The target is a SnoaL-like domain-containing protein from Trichoplax, and the sequence used here may cover just one domain of it. The binder is a nanobody.

Target sequence: MADIKTAIIAAEESYEAAINGTDLDAIVNHYTDDARVLPPGAETISGKEAIKEYFASLAALGIAKSEFVTEECGGEGTHGFLRYSSKLYKEDGSLFEEGKGVVLYSKDSDGTWKIFLDVANSNKQ

Starting nanobody: QVQLVESGGGSVQAGGSLRLSCAASGSTSSIKAMGWFRQAPGKEREGVAALAVKSGRTYYANSVKGRFTVSLDNAKNTVYLQMNSLKPEDTALYYCAALTIVRNDDGRERIIFYWGQGTQVTVSA

Modelled complex:
């Protein structure tokens, strides 16, 4: 349990660093091959190529920085979860959106924890 | 190696409509997302709408949801922005952007933006 929480927190920190960079390969490498993303107000996105396109679209919308705060996490065996709150910022530093979500992790055959399901939900504040 | 040409800007009274066009040429097969940005006098450029080229998925800033619609004509490599119920605060220089993903010699994928010259939209009270 404690080792799983530590691994999931490290994976989330690595993921946050990747989404704040320009390297789309780094971002999608945090996902399993069949991962799904459920964005607010949009249909489910499946697979690494579609996820890459999704992050490209967010950049094309002007979202420049994401901040995540881990609210809780846990897991057992080869599966885990992380619940977060988020703030998305425009290039000028003003707030684009506040949100929250849940990320489900599975442990890969090489021991790496990767996201297989990513659910994001927009706040109104 | 992507060139973008906007058109369709102009002057309109509040409540009116305009349709912007952005024709892409050059290495258009590398375009993964297209977006519309705007810059009002004295403000930073902000994202307004984005479209994922392969899936057709669209994304909008909250300030324009329900009023603006982005669409793509793949045969013409042209993205459109239909702007309805225009308000004086929509007055801005509107830019088309294309987001490409290129693979460098090191094997990594990188994001490159291409920008149009902009087309002016003026909404009078």
């Amino acid at each position: 349990m404690a080792d799983i929480k530590t691994a999931i927190i490290a994976a989330e920190e690595s993921y946050e660093a990747a989404i704040n960079g320009t390297d789309l390969d780094a971002i999608v490498n945090h996902y399993t091959d069949d991962a799904r993303v459920l964005p607010p107000g949009a249909e489910t996105i499946s697979g690494k190529e579609a996820i890459k396109e999704y992050f490209a679209s967010l950049a094309a919308l002007g979202i420049a920085k994401s901040e995540f705060v881990t609210e809780e996490c846990g897991g057992e065996g080869t599966h885990g979860f992380l619940r977060y709150s988020s703030k998305l910022y425009k290039e000028d530093g003003s707030l684009f959106e506040e949100g929250k979500g849940v990320v489900l992790y599975s442990k890969d055959s090489d021991g790496t924890w990767k996201i297989f399901l990513d659910v994001a939900n927009s706040n109104k504040q | 190696q992507v060139q973008l040409v906007e058109s369709g800007g102009g002057s309109v009274q509040a409540g009116g409509s305009l349709r912007l066009s952005c024709a892409a040429s050059g290495s258009t097969s590398s375009i993964k997302a297209m977006g519309w940005f705007r810059q009002a006098p004295g403000k930073e450029r902000e994202g307004v709408a984005a479209l994922a080229v392969k899936s057709g998925r669209t994304y909008y800033a909250n300030s324009v949801k329900g009023r603006f619609t982005v669409s793509l004509d793949n045969a013409k490599n042209t993205v459109y922005l239909q702007m309805n119920s225009l308000k004086p605060e929509d007055t801005a220089l509107y830019y088309c952007a294309a987001l490409t993903i290129v693979r460098n010699d090191d094997g990594r994928e990188r994001i490159i933006f291409y920008w149009g010259q902009g087309t002016q939209v003026t909404v009078s009270a």

The site centers on a target helix that carries Lys52, Glu53, Ala56, Ala59 and Ala60. On one side lies the target's Thr22–Asp25 segment, and on another its loop around Glu43. The nanobody meets this surface with its three CDR loops and part of its framework. Residues are numbered sequentially along each chain, not by an antibody scheme.

All structures and effects described here are computational predictions, evaluated at the interface rather than measured. Each round mutates the parent sequence, the best design so far, and is compared with it.

Round 1 tests G35K/R108S, and the result is a large predicted loss. In the parent, the binder's Gly35 just grazes the target's Ala60, while Arg108 in CDR3 forms a salt bridge with the target's Asp23. The variant has no reliable pose. Lysine may be too long for the space by the helix, and serine cannot supply the arginine's charge, but either mutation could be responsible.

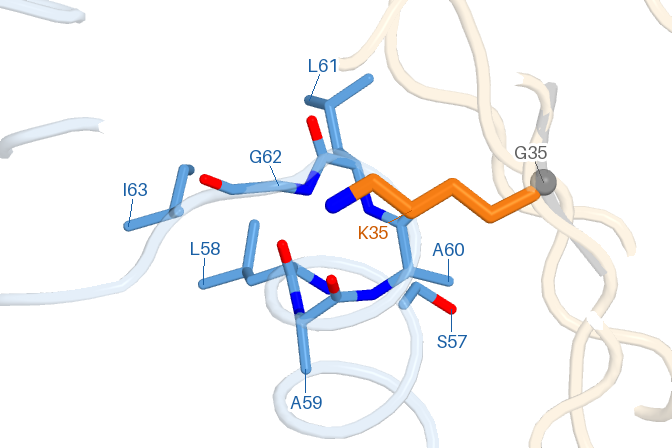
G35K laid onto the parent's pose near the target's Ser57–Ile63, with the old side chain gray, the new one orange and target residues blue. The close-ups each come from a single predicted structure, whose polar contacts are dashed; the text goes by what most predictions agree on, which may be fewer bonds.

In round 2, R108Y/I111V is predicted to destabilize the complex severely. Tyrosine removes the charge that pairs with the target's Asp23, and valine shortens a CDR3 side chain that rests on the target's Leu24. With no dependable model of the complex, these possible costs cannot be separated.

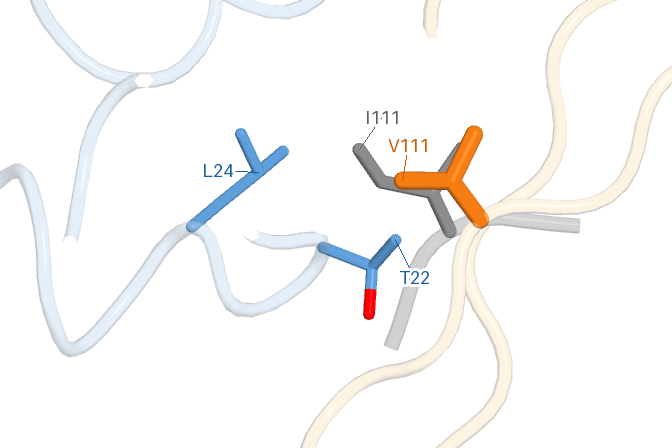
I111V beside the target's Thr22 and Leu24.

Round 3 brings R110D/F113A, which is predicted to boost binding. Both positions are in CDR3. Asp110 only brushes the target's Thr22, as the arginine did, and Ala113 gives up the phenylalanine's packing on the target's Ala59. Meanwhile, the binder's Ile111 takes over from Leu99 in contacting the target's Ala56. These contacts do not explain the improvement. Both mutations enter the parent sequence.

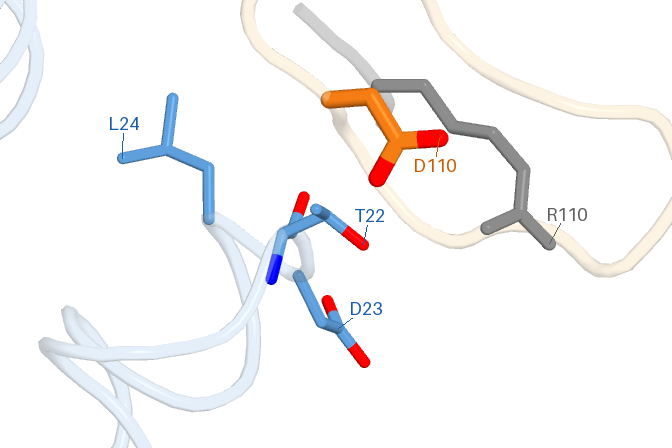
R110D next to the target's Thr22, Asp23 and Leu24.

With A52R/R108Y in round 4, predicted affinity decreases sharply. The binder's Ala52, in CDR2, lies against the target's Glu53, and Arg108 rests on the target's Asp23. An arginine facing a glutamate looks attractive, yet no convincing pose emerges. There may be no room for it, although R108Y could also account for the loss.

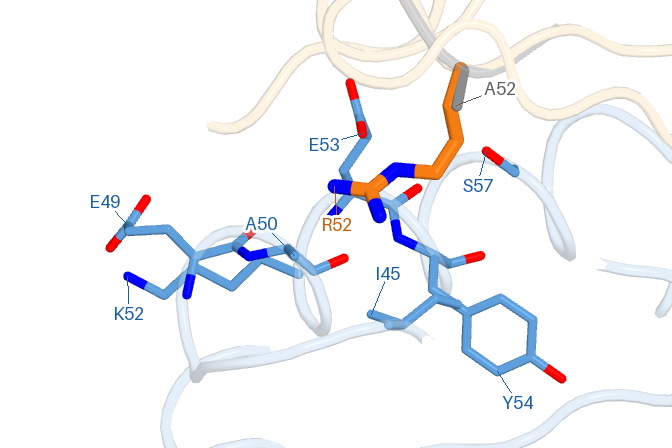
A52R laid onto the parent's pose, near the target's Ile45, Glu49, Glu53 and Ser57.

Round 5 tries E109R alone, for a large predicted loss. The binder's Glu109 forms a salt bridge with the target's Lys52 and a backbone-to-backbone hydrogen bond with its Leu24, while lying close to its like-charged Asp25. Arginine could relieve that repulsion, but would put a positive charge by Lys52. The variant cannot be placed with confidence, suggesting that the salt bridge matters more than the unfavorable neighbor.

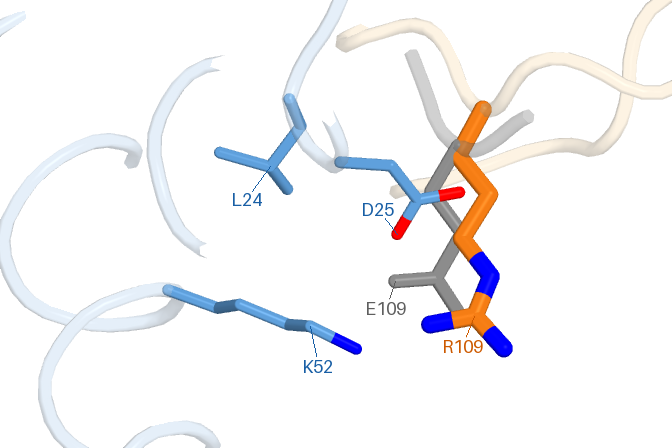
E109R laid onto the parent's pose beside the target's Leu24, Asp25 and Lys52.

The pair in round 6, K32G/R108L, is predicted to diminish binding. In CDR1, Lys32 skims the target's Glu53 and Ala56, whereas glycine skims only Glu53. Leu108 loosens the arginine's contact with the target's Asp23, and the binder's Glu109 stops packing on the target's Asp25. Removing two positive charges near acidic residues may be the cost, despite some new packing elsewhere.

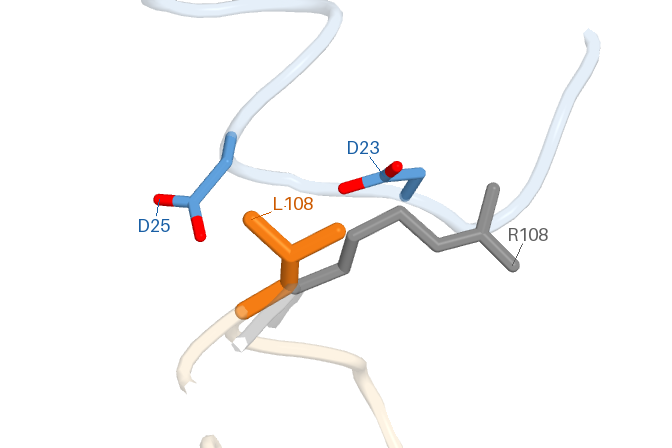
R108L near the target's Asp23 and Asp25.

Round 7 makes the substitution E109D, which is predicted to be deleterious. Aspartate keeps the salt bridge to the target's Lys52 and the backbone hydrogen bond to Leu24, and even adds a hydrogen bond with Asp25, though it now packs on Leu24 instead of Asp25. The contacts offer no clear cause. Perhaps the shorter side chain reaches Lys52 less comfortably.

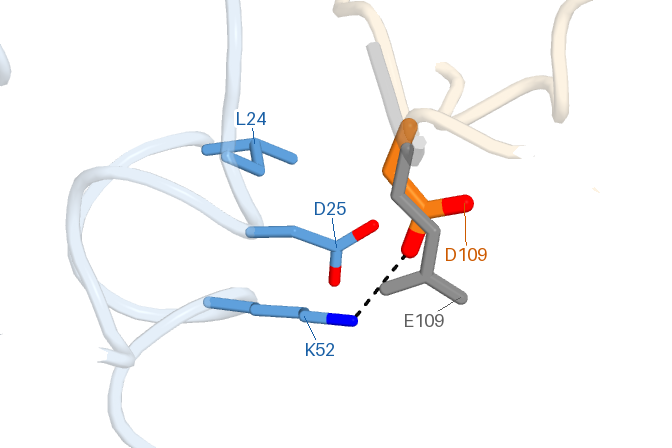
E109D with the target's Leu24, Asp25 and Lys52.

In round 8, K32R/R57Y is predicted to be neutral. Arg32 gains salt bridges to the target's Glu49 and Glu53. In CDR2, Tyr57 preserves the arginine's hydrogen bond to the backbone of the target's Thr44 and its packing on Ile45, but trades a hydrogen bond to the Glu43 backbone for packing. The two mutations may offset each other, or exposed salt bridges may simply be worth little here. The parent sequence stays.

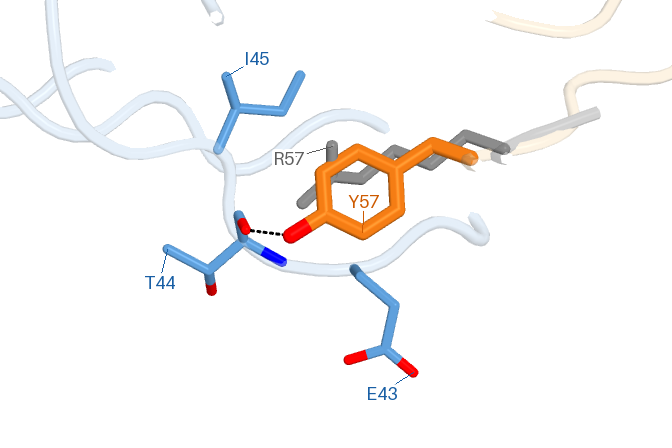
R57Y alongside the target's Glu43, Thr44 and Ile45.

Round 9 introduces A52T, and predicted affinity decreases steeply. Threonine adds only a methyl and a hydroxyl to the alanine that touches the target's Glu53, yet the complex loses its well-defined pose. In the starting model, the binder's neighboring Val53, Lys54 and Ser55 all hydrogen-bond to that glutamate through their backbones. Extra bulk at position 52 plausibly pushes this arrangement apart.

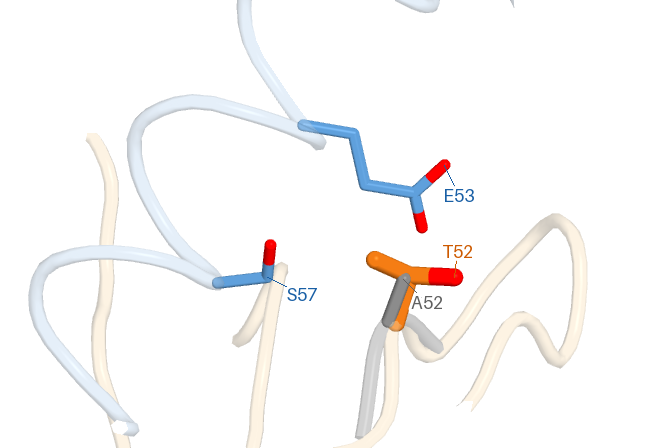
A52T next to the target's Glu53 and Ser57.

E109Y, in round 10, is predicted to be strongly deleterious. A bulky, neutral tyrosine cannot form the glutamate's salt bridge with the target's Lys52, and no reliable pose is found. Together with the arginine and aspartate results, this suggests that both charge and length matter at this binder position.

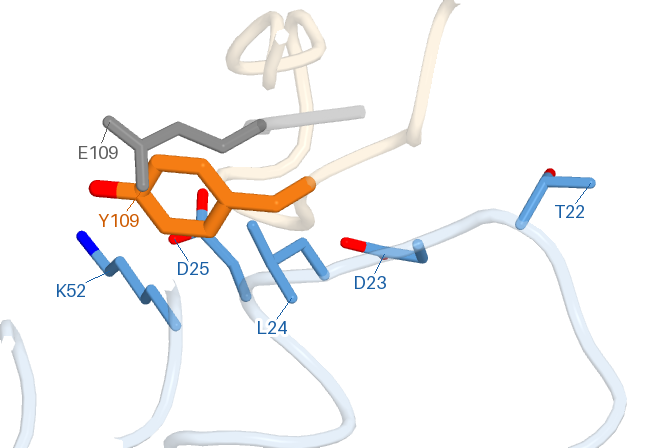
E109Y laid onto the parent's pose, near the target's Thr22–Asp25 and Lys52.

Round 11 combines I111L/A113Y and yields a predicted gain. Leu111 packs on the target's Leu24 and Ala56, just as isoleucine did. Where Ala113 made no lasting contact, tyrosine packs on the target's Ala59 and hydrogen-bonds to its backbone, something the original phenylalanine side chain could not do. The binder's Asp110 also gains a hydrogen bond to the target's Thr22. Tyrosine is an appealing explanation, but neither mutation is tested alone. Both are carried forward.

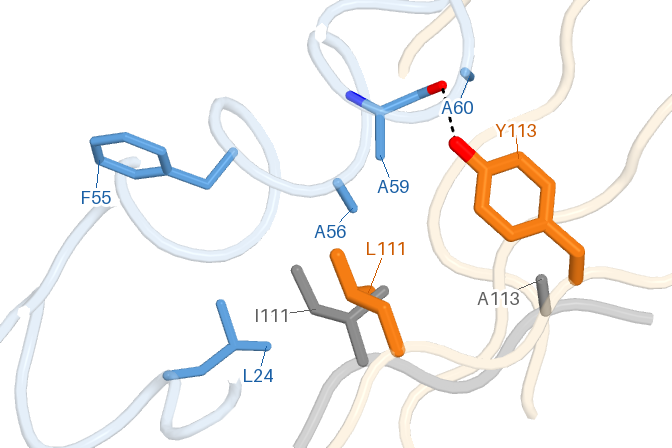
I111L and A113Y with the target's Leu24, Phe55, Ala56, Ala59 and Ala60.

In round 12, L99G/E109K is predicted to diminish binding greatly. Leu99 in CDR3 covers the target's Ala59 and Ala60, and glycine leaves that patch without a steady contact from this position. Lys109 loses the salt bridge to the target's Lys52 and the hydrogen bond to Leu24, and the binder's Arg103 loses its salt bridge to the target's Asp25. New hydrogen bonds from the binder's Leu111 and Tyr113 to the target backbone apparently cannot compensate.

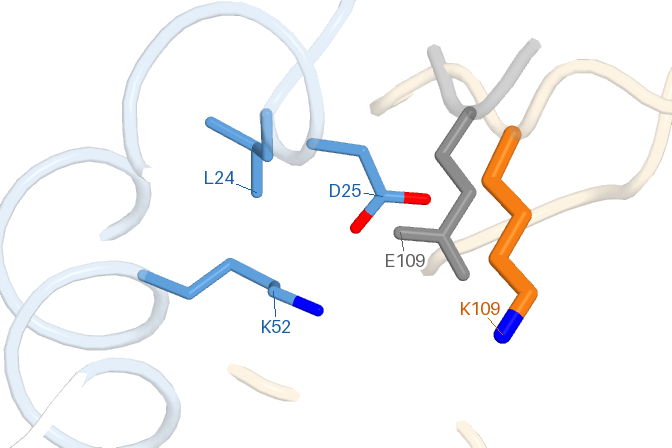
E109K beside the target's Leu24, Asp25 and Lys52.

Round 13 tests L99Y, which is predicted to destabilize the complex substantially. The leucine lies against the target's Ala59 and Ala60, whose short side chains let the binder approach the helix closely. The tyrosine variant has no trustworthy pose, perhaps because a rigid ring cannot fit that narrow space.

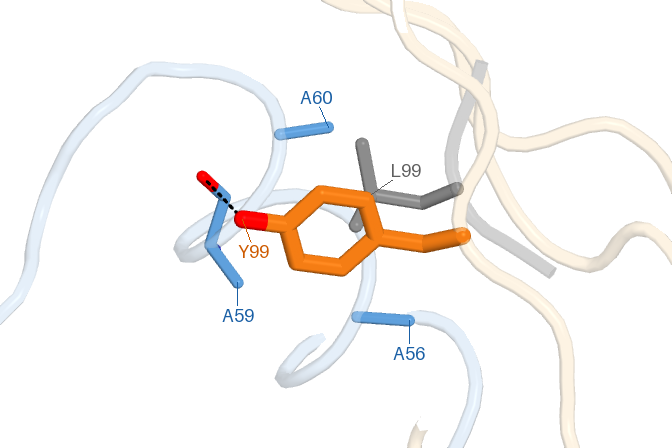
L99Y against the target's Ala56, Ala59 and Ala60.

With R57N in round 14, predicted affinity increases markedly. The arginine hydrogen-bonds to the backbone of the target's Thr44 and packs on Ile45. Asparagine instead packs on the target's Ala42 and Glu43 and hydrogen-bonds to the Glu43 backbone. The binder's Tyr59 gains contact with the target's Pro39, and its Leu99 regains the target's Ala56, though a few other contacts lapse. A compact polar side chain may let CDR2 settle against this loop better than arginine or tyrosine does. R57N joins the parent sequence.

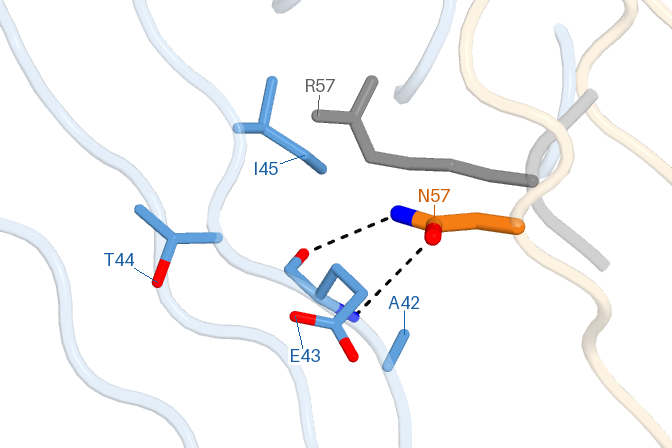
R57N at the target's Ala42, Glu43, Thr44 and Ile45.

Round 15 pairs A52K/L99F, producing a large predicted loss. Lysine replaces the binder's alanine facing the target's Glu53, and phenylalanine replaces the leucine spanning the target's Ala56, Ala59 and Ala60. No pose is well supported. Both mutations enlarge positions where added bulk has already fared poorly, so either could be enough.

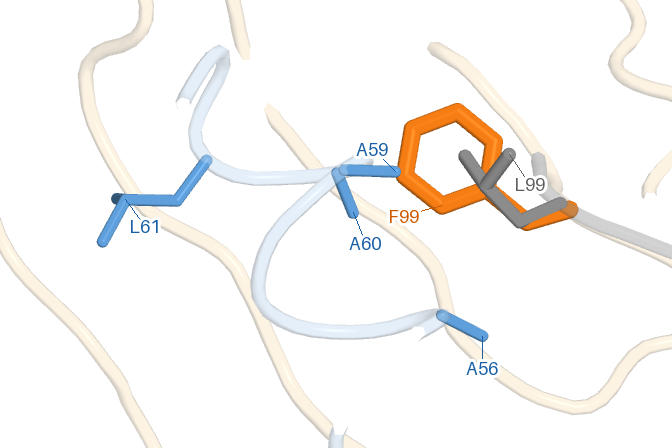
L99F laid onto the parent's pose near the target's Ala56, Ala59, Ala60 and Leu61.

In round 16, L99S is predicted to be highly deleterious. Serine still touches the target's Ala56 and hydrogen-bonds to its backbone, but no longer packs on Ala59 or Ala60. The binder's Glu109 also loses contacts with the target's Asp23 and Asp25. One new hydrogen bond appears to be a poor exchange for leucine's hydrophobic coverage.

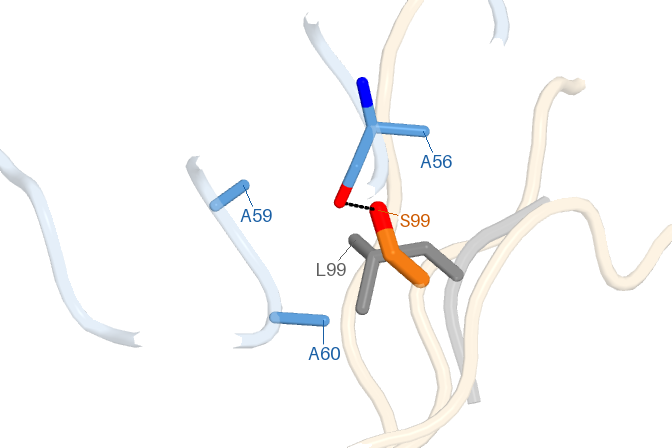
L99S with the target's Ala56, Ala59 and Ala60.

The best design overall is the one from round 14. It carries R57N/R110D/I111L/F113Y relative to the start, with position 113 having passed through alanine. Its interface is modelled with confidence, and it is predicted to bind far better than the starting nanobody.

Final nanobody: QVQLVESGGGSVQAGGSLRLSCAASGSTSSIKAMGWFRQAPGKEREGVAALAVKSGNTYYANSVKGRFTVSLDNAKNTVYLQMNSLKPEDTALYYCAALTIVRNDDGREDLIYYWGQGTQVTVSA

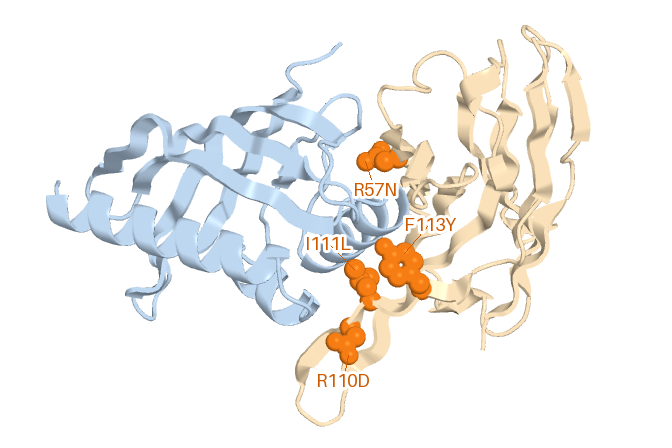
The whole final complex, with the target pale blue, the binder pale orange and side chains that differ from the start as orange spheres.

For this target, the predictions favor a close fit along the helix. The binder's position 52 is best left as alanine, beside the CDR2 backbone that grips the target's Glu53. Position 99 favors leucine over the target's Ala56, Ala59 and Ala60, with both smaller and aromatic replacements faring badly. Position 109 favors glutamate paired with the target's Lys52, and even aspartate falls short. At position 57, asparagine against the target's Glu43 loop gives the clearest predicted gain from a single mutation.

With less certainty, because they change only in pairs, the predictions also favor the binder's Asp110, Leu111 on the target's Leu24, Tyr113 on its Ala59, and keeping Arg108 by its Asp23. They argue against adding bulk at binder position 52, resizing 99 and removing or reversing the charge at 109, even where the new side chain seems to offer a salt bridge or hydrogen bond.